# Swaps in a helical minibinder against a Flavobacterium DUF4393 protein

A tryptophan, set in a lysine-rich loop, was the most distinctive residue of the site on the target, a DUF4393 domain-containing protein from Flavobacterium. The site also took in strands bearing aromatic, aliphatic and polar side chains. The binder was a 77-residue helical miniprotein. None of the binders was made or assayed; all structures and outcomes were computed.

Target sequence: MGNLKFDVTSTAIEKGIDLVAGFIEKLAGSSLEEAGLLLADKIRIRRLKNQIKIFSDAKKIAEESSITLKQVNLKTLVPLLELSSLEEDETLQEKWANLIVNFSDASKNYESSVFPFILSQLSRQEVIELEAIYEKKKWHSFTKPLLPAIHRANFNRLGLTDSLIYTSQNKDSDDLVFDTFTGGVKITALGKEFVECCRSKSNSAGNHQ

Starting binder: SVDVFELIAKVLDDPDEIDEVTDIIAEEIDDEEDLQDFIDYLAFPIEELAKFGPRSKKRIEALIKLAEKVTEKFKNR

The predicted pose of the binder on its target:
């Protein structure tokens, strides 16, 4: 539904659409214009602004990094367009822009269409926590302080981490006593690749070709 | 890559494994930042073991000894 009283906003939106249209068409191989940015027709003004912001940021990053663009499979591109439109957090919008750039970079071979869905299901705090785990790389199984149980559960169900449980027998007792501790997480290969795909090209470790 | 959780569990189950685990972990440490990250990583299992009281003393001492040996090996290279 459009509001007829968005004269200034309408002009800014039209300029924003023009700015990113060529970039989106390159990614889609021109099919989006014919499919009718019907995404725009179905998206409220607020979602359209988020989408324009994120794709403008992605276009800028791609140009500044001098990457050669490739077409992005529609199976991935459509979720990138639709799910990113819901993102209003500036930190997460930057992750969306990086994700788009990394999928569009001809020098890279990211094939997982699941990443847009994963990012859409993480809060700002969860992304910060996951990056902290990733930055520890070799030593990321336990964090200090421990992650909230709800965040660990969400990471586990998304396949980003595995839960770690250690049970130690107390050998100083004649009784069979076992001590159990939990709260550890181990980032998975999927979690590592997801974090790497959400980062700018200038990040050093974990960038895969 | 090395699964540090499994290596720590090895030391907790058998402290005689400390020297072998020290060598493996020390090979994975590239610089002082890595060393500090490893030391910080040990804080969690130490804190969890401390909740079990005195019965965890030997296991906590094994982890502290592991931290000391890895630090010493890094300093001497």
């Amino acid at each position: 539904m459009g509001n007829l009283k968005f004269d200034v906003t309408s002009t800014a939106i039209e300029k924003g659409i023009d700015l990113v249209a060529g970039f989106i068409e390159k990614l889609a191989g021109s099919s989006l214009e014919e499919a009718g940015l019907l995404l725009a027709d179905k998206i409220r003004i607020r979602r359209l602004k988020n989408q324009i912001k994120i794709f403008s940021d992605a276009k800028k990053i791609a140009e500044e990094s001098s990457i050669t663009l490739k077409q992005v499979n529609l199976k991935t591109l459509v979720p990138l367009l639709e799910l990113s439109s819901l993102e209003e957090d500036e930190t997460l919008q930057e992750k969306w822009a990086n994700l788009i750039v990394n999928f569009s970079d001809a020098s890279k071979n990211y094939e997982s269409s699941v990443f847009p869905f994963i990012l859409s299901q993480l809060s700002r705090q969860e992304v910060i926590e996951l990056e902290a785990i990733y930055e520890k790389k070799k030593w990321h199984s336990f964090t200090k302080p421990l992650l909230p149980a709800i965040h660990r559960a969400n990471f586990n169900r998304l396949g980003l981490t595995d839960s770690l449980i250690y049970t130690s027998q107390n050998k100083d007792s004649d009784d069979l006593v076992f001590d159990t501790f939990t709260g550890g997480v181990k980032i998975t290969a999927l979690g590592k690749e997801f974090v790497e795909c959400c980062r700018s090209k200038s990040n050093s470790a974990g960038n895969h070709q | 890559s090395v699964d540090v959780f499994e290596l720590i569990a090895k030391v907790l189950d058998d402290p005689d494994e400390i020297d072998e685990v020290t060598d493996i972990i020390a090979e994975e440490i590239d610089d002082e930042e890595d060393l500090q990250d490893f030391i910080d990583y040990l804080a969690f299992p130490i804190e969890e073991l401390a909740k079990f009281g005195p019965r965890s003393k030997k296991r906590i001492e094994a982890l502290i000894k592991l931290a000391e040996k890895v630090t010493e090996k890094f300093k001497n290279r």

Each design was built from and compared with the reference, the best binder up to that point. Residues numbered up to 77 below belong to the binder, and all higher numbers to the target.

## 1. Positions 5 and 52

The first design changed phenylalanine 5 to valine in helix 1 and phenylalanine 52 to histidine in helix 3. The starting binder had no reliable placement on the target, so neither ring had an identifiable partner. Predicted affinity decreased, and the swaps were dropped. Both reduced hydrophobic surface, but the variant was also unplaced, leaving no contacts to explain the result.

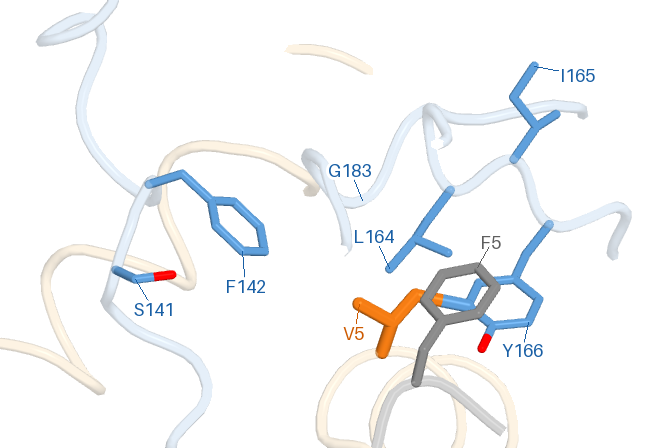
Phenylalanine 5 to valine, with the old side chain gray, the new one orange and target residues including Leu164, Ile165 and Tyr166 blue. Dashes in these pictures mark polar contacts in a single prediction; the text counts only contacts that most of the models share.

## 2. Positions 44 and 55

This design swapped phenylalanine 44 to serine in helix 3 and arginine 55 to lysine in the following loop. It was predicted to bind more weakly and was set aside. Lysine preserved the charge whereas serine gave up a large ring, a possible cause, though neither binder had dependable contacts.

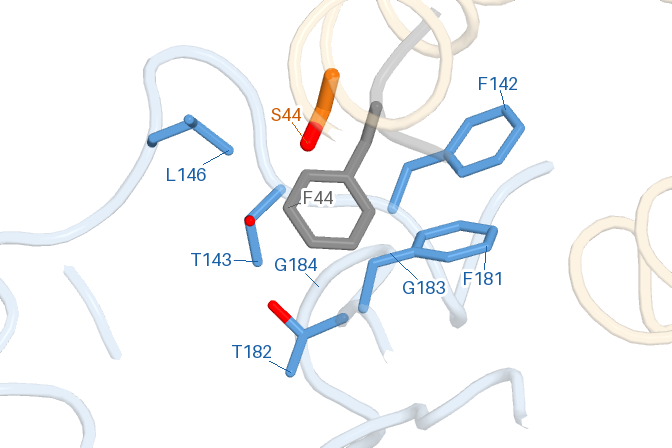
Phenylalanine 44 to serine, shown with target Phe142, Leu146 and Phe181.

## 3. Positions 4 and 49

Valine 4 to phenylalanine added bulk to helix 1, while leucine 49 to asparagine made helix 3 more polar. Predicted affinity was essentially unchanged. The binding mode stayed uncertain, and the starting binder remained the reference.

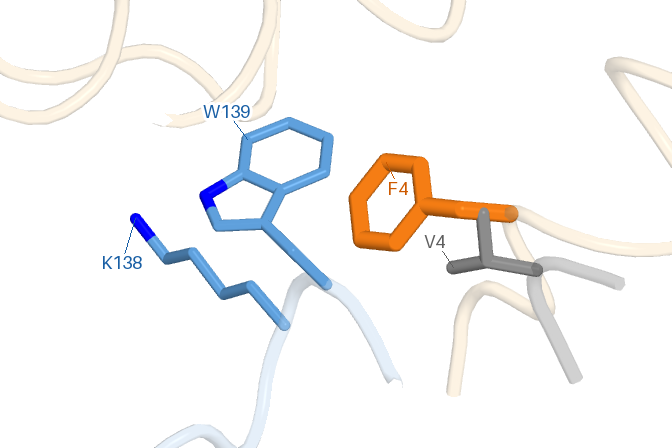
Valine 4 to phenylalanine, shown with target Lys138 and Trp139.

## 4. Positions 29, 34 and 41

A loop swap, isoleucine 29 to methionine, accompanied aspartate 34 to asparagine and tyrosine 41 to phenylalanine in helix 3. The modelled interface deteriorated, and none was kept. Sizes were roughly conserved while a charge and a hydroxyl were removed, but without a trustworthy pose the cause could not be traced.

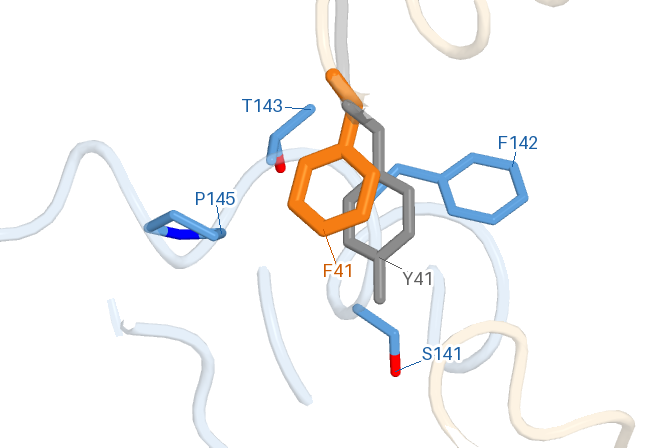
Tyrosine 41 to phenylalanine with target Ser141, Phe142 and Pro145, the old binder overlaid on the new pose.

## 5. Positions 9 and 52

Alanine 9 to lysine and phenylalanine 52 to lysine put positive charges on helices 1 and 3. This design was predicted to bind about as well as the reference, which was retained. The added charge did not settle the binder into a definite position.

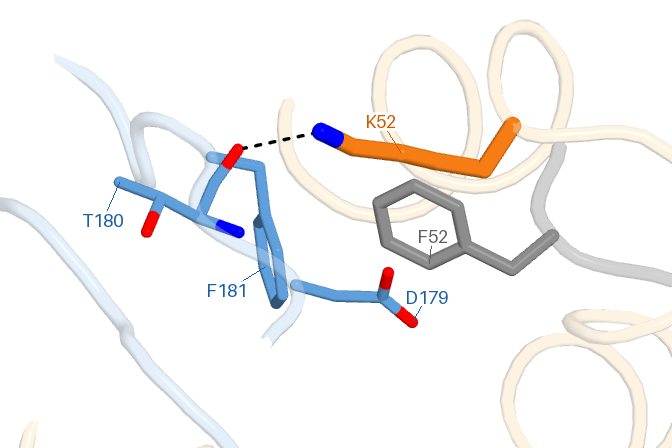
Phenylalanine 52 to lysine, shown with target Asp179, Thr180 and Phe181.

## 6. Positions 30 and 38

Aspartate 30 to phenylalanine placed a ring in a loop, and phenylalanine 38 to lysine took one from helix 3. A decrease in predicted affinity followed, and both were discarded. Exposing a hydrophobic group or burying a charge can be costly, but the uncertain placement offered no evidence for either.

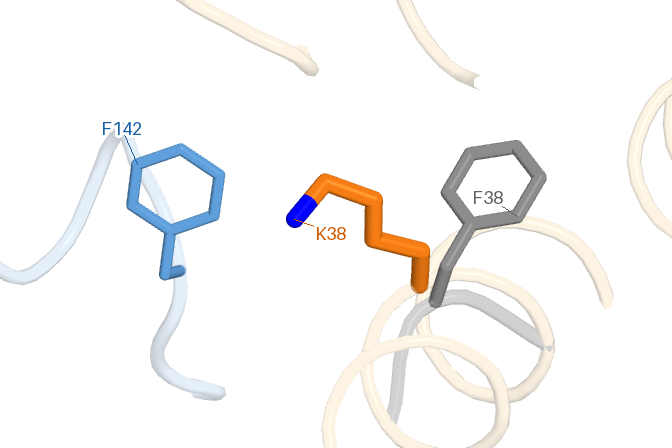
Phenylalanine 38 to lysine with target Phe142, the old binder overlaid on the new pose.

## 7. Positions 44 and 48

Phenylalanine 44 to tryptophan and glutamate 48 to glutamine lay one turn apart on helix 3. Predicted affinity stayed about level, so the reference stood. A larger ring and one fewer negative charge still left the binding mode unresolved.

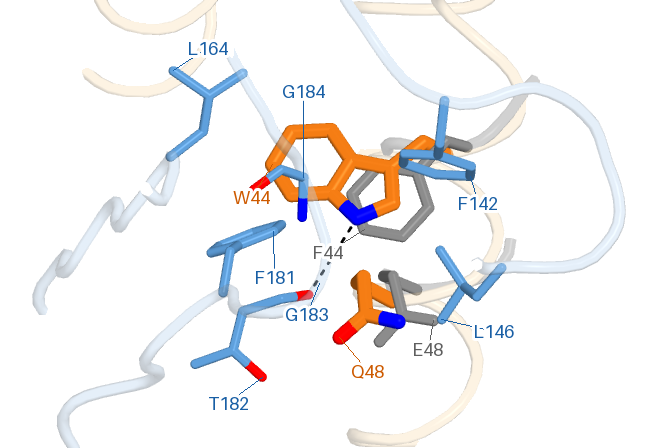
Phenylalanine 44 to tryptophan and glutamate 48 to glutamine, shown with target Phe142, Leu146 and Phe181.

## 8. Positions 44 and 45

This design changed phenylalanine 44 to tyrosine and proline 45 to phenylalanine, neighbours in helix 3 with no assignable contacts. It was predicted to bind more tightly and became the reference.

The binder now adopted a defined pose. Its Tyr44 lay against target Phe181, Thr182 and Gly183, and its Phe45 against Tyr166 and Thr182. Proline lacks the amide hydrogen needed for helical hydrogen bonding, so replacing it may have regularized the helix while supplying a ring to cover the target's strands. The two swaps were not tested separately.

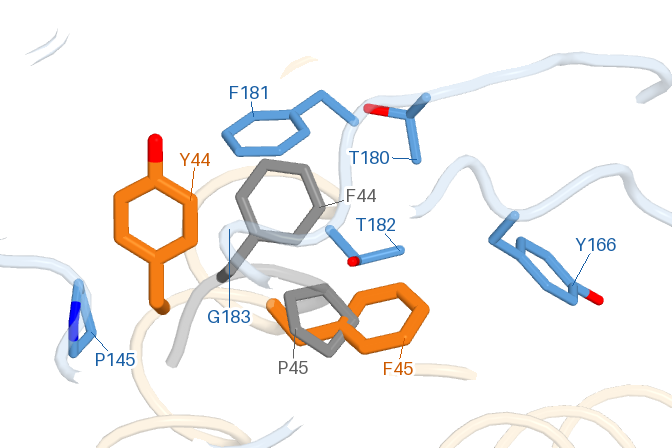
Phenylalanine 44 to tyrosine and proline 45 to phenylalanine with target Tyr166, Phe181 and Thr182, the old binder overlaid on the new pose.

## 9. Positions 5 and 29

The swaps were phenylalanine 5 to asparagine and isoleucine 29 to histidine. In the reference, Phe5 on helix 1 rested on target Leu164, Tyr166 and Thr182, and the loop residue Ile29 met Trp139. Predicted affinity decreased sharply, and the design was rejected. The binder lost its defined pose, plausibly because more polar side chains replaced hydrophobic ones at two separate patches.

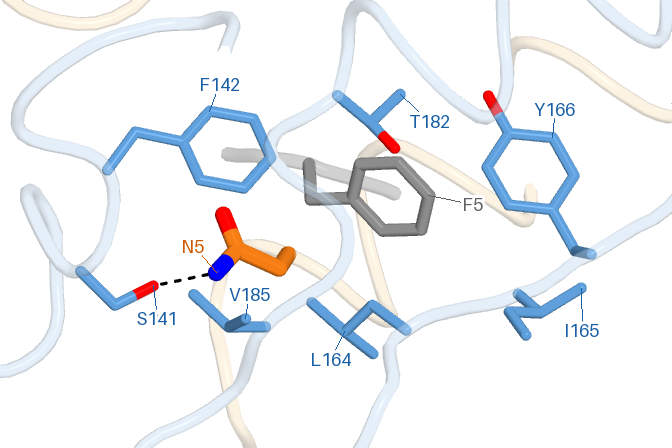
Phenylalanine 5 to asparagine, shown with target Leu164, Tyr166 and Thr182.

## 10. Positions 48, 52 and 56

Glutamate 48 to glutamine and phenylalanine 52 to tyrosine in helix 3 were combined with serine 56 to glutamine in the next loop. Glu48 had only grazed target Thr180 and Phe181, Phe52 had contacted Leu176, Phe178 and Thr180, and Ser56 had lacked a consistent partner. The modelled interface improved greatly, and all three were carried forward.

The pose shifted. Gln48 settled against target Phe181, Tyr52 lay on Asp179 and hydrogen-bonded to the Thr180 backbone, and Gln56 hydrogen-bonded to Ser168 and Asp179. Elsewhere, binder Tyr41 and Tyr44 gained hydrogen bonds to the backbones of Gly183 and Thr182, respectively. Phe5 traded Thr182 for Gly183, while Asp13 stopped touching Gln169 and Asp34 left Trp139.

Glutamine at 56 probably reached partners too distant for serine, and neutralizing position 48 may have eased the approach to a strand carrying Asp179. No swap could be credited alone.

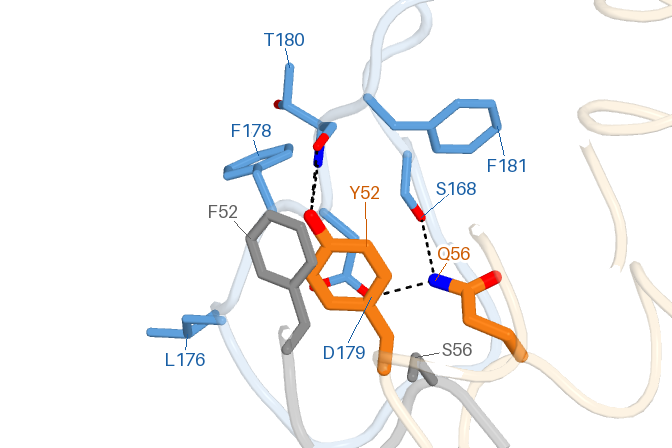
Phenylalanine 52 to tyrosine and serine 56 to glutamine, shown with target Ser168, Asp179 and Thr180.

## 11. Positions 38 and 48

Phenylalanine 38 to leucine and glutamine 48 to methionine altered helix 3 residues that touched target Trp139 and Phe181, respectively. The design was predicted to bind much more weakly and was not retained. Both new side chains kept the same partners, so the contacts did not explain the drop. Leucine may have matched the flat face of tryptophan less well than a ring did.

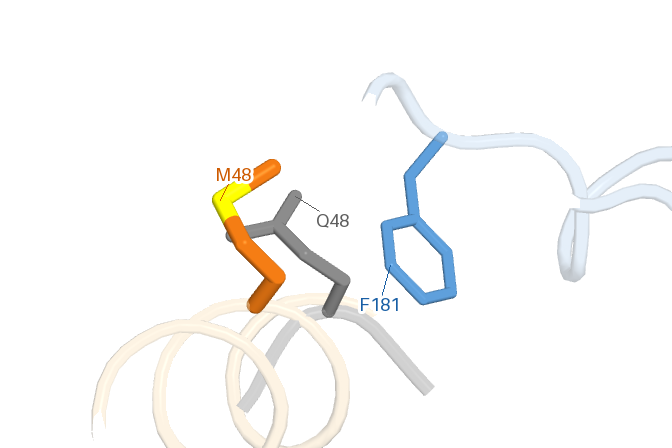
Glutamine 48 to methionine, shown with target Phe181.

## 12. Positions 2 and 52

Valine 2 to histidine, near the binder's amino terminus, was paired with tyrosine 52 to phenylalanine. Val2 had made no persistent contact, whereas Tyr52 had touched target Asp179 and hydrogen-bonded to the Thr180 backbone. Predicted affinity increased, making this the reference.

His2 likewise found no regular partner, and Phe52 stayed on Asp179 without the hydrogen bond. Binder Asp3 gained contact with Lys186 and Tyr44 with Phe181, while Arg59 lost a hydrogen bond to Tyr166. The hydroxyl at 52 thus appeared dispensable, perhaps because its bond barely repaid the cost of shedding water, although His2 could have contributed indirectly.

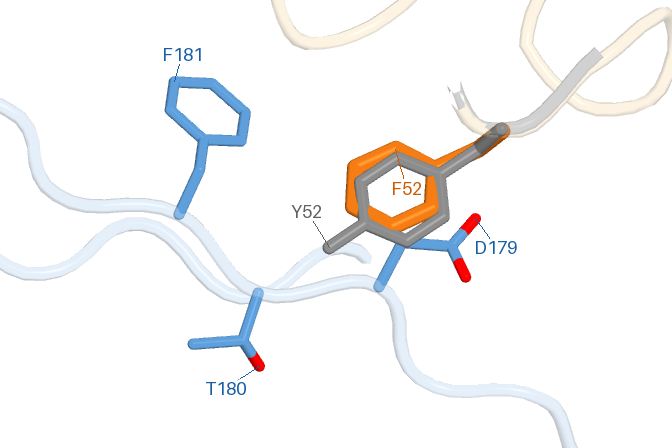
Tyrosine 52 to phenylalanine, shown with target Asp179, Thr180 and Phe181.

## 13. Positions 30 and 44

This design swapped aspartate 30 to leucine and tyrosine 44 to methionine. From its loop, Asp30 had formed a salt bridge with target Lys138. Tyr44 had nestled among Phe142, Leu146 and Phe181 and hydrogen-bonded to the Thr182 backbone. The modelled interface deteriorated, leaving the reference in place.

Leu30 only brushed Lys138, and Met44 contacted Leu146 and Gly183. Binder Asp13 and Phe52 gained contact with Tyr166 and Phe181, respectively, and Gln48 took up a hydrogen bond to the Thr182 backbone, but Asp3 lost its packing against Lys186 and Arg59 against Ser168. The gains apparently did not offset the missing charge pair and aromatic contacts.

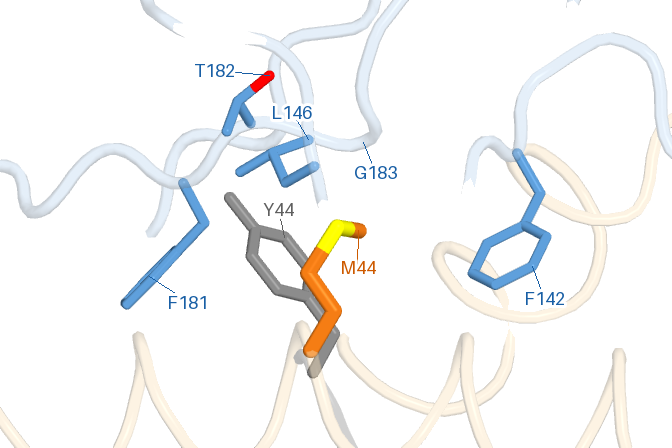
Tyrosine 44 to methionine, shown with target Phe142, Leu146, Phe181 and Gly183.

## 14. Positions 9 and 45

The swaps were alanine 9 to valine and phenylalanine 45 to lysine. Ala9 on helix 1 had sat against target Tyr166, and Phe45 on helix 3 against Phe181. Predicted affinity decreased steeply, and neither was adopted. The binder could no longer be placed reliably. Lysine probably brought a charge into an aromatic cluster, while branched valine, a poorer helix former than alanine, may have crowded Tyr166.

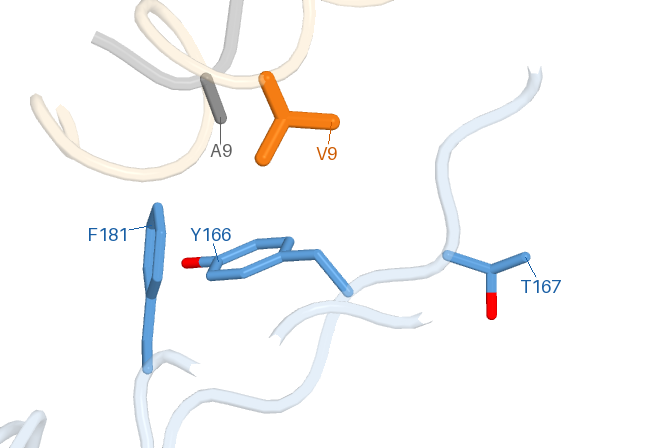
Alanine 9 to valine, shown with target Tyr166, Thr167 and Phe181.

## 15. Positions 34 and 45

Aspartate 34 to serine and phenylalanine 45 to tyrosine both fell in helix 3. In the reference, Asp34 paired with the charge of target Lys138 and touched Trp139, while Phe45 met Phe181. This design was predicted to bind far more weakly and was discarded. No dependable pose remained. Serine could not form the salt bridge, and the added hydroxyl may have been buried without a partner; either could have been responsible.

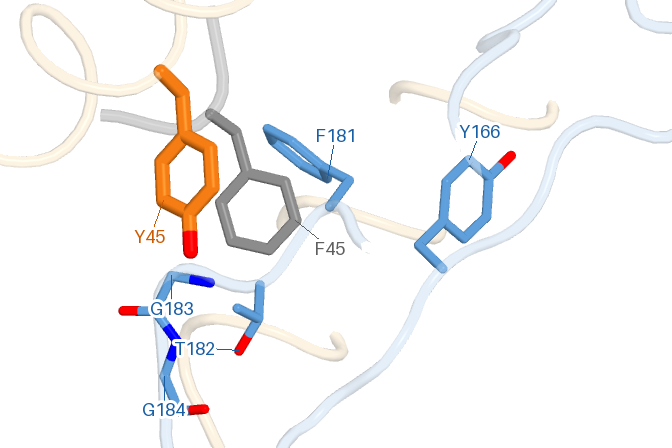
Phenylalanine 45 to tyrosine, shown with target Tyr166, Phe181 and Thr182.

## 16. Positions 41, 45 and 56

This design combined tyrosine 41 to aspartate, phenylalanine 45 to threonine and glutamine 56 to asparagine. Tyr41 had covered target Ser141 and Phe142 and hydrogen-bonded to the Gly183 backbone, Phe45 had touched Phe181, and Gln56 had bonded to Ser168 and Asp179. The modelled interface deteriorated severely, and the reference was kept. The pose became indeterminate, probably because helix 3 lost two rings while the loop's amide lost reach.

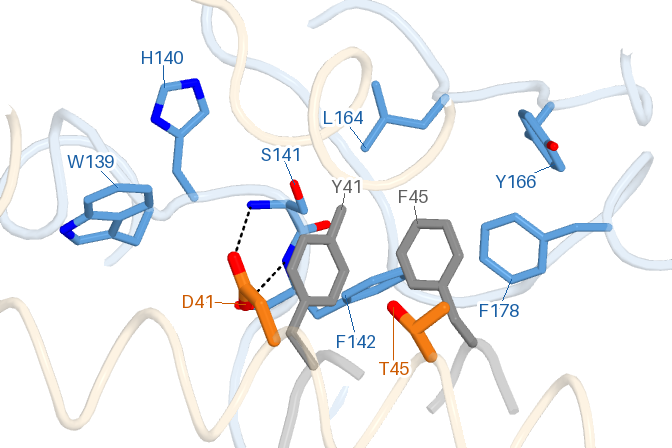
Tyrosine 41 to aspartate and phenylalanine 45 to threonine, shown with target Trp139, Ser141, Phe142 and Tyr166.

## The resulting binder and the target's preferences

Design 12 was the best overall, with a confidently modelled interface and far higher predicted affinity than the start. It differed from the starting binder by His2, Tyr44, Phe45, Gln48 and Gln56.

Final binder: SHDVFELIAKVLDDPDEIDEVTDIIAEEIDDEEDLQDFIDYLAYFIEQLAKFGPRQKKRIEALIKLAEKVTEKFKNR

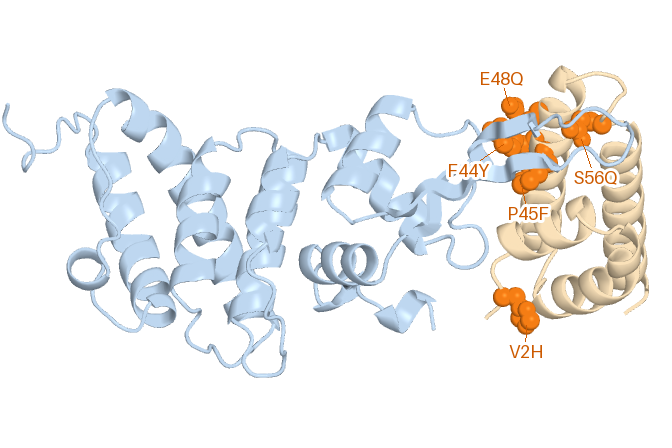
The final complex, with the target pale blue, the binder pale orange and side chains that differ from the start as orange spheres.

The predictions favored an aromatic face on binder helix 3: Phe38 against target Trp139, Phe45 against Phe181, and tyrosines at 41 and 44 that combined ring packing with hydrogen bonds to the target backbone. Phenylalanine sufficed at 52. On helix 1, they favored hydrophobic Phe5 and small Ala9 beside target Tyr166.

Around this core, the favored side chains were polar: a neutral amide at 48, a glutamine at 56 long enough to reach target Ser168 and Asp179, and acids at 30 and 34 facing Lys138. Binder Asp3, Asp37 and Asp40 also paired with target lysines, though they were never varied.

The predictions disfavored designs that removed rings at 5, 38, 41 or 44, neutralized the acids near Lys138, or carried proline, lysine, threonine or even tyrosine at 45. Because every design changed several residues at once, each single-position preference remained an inference.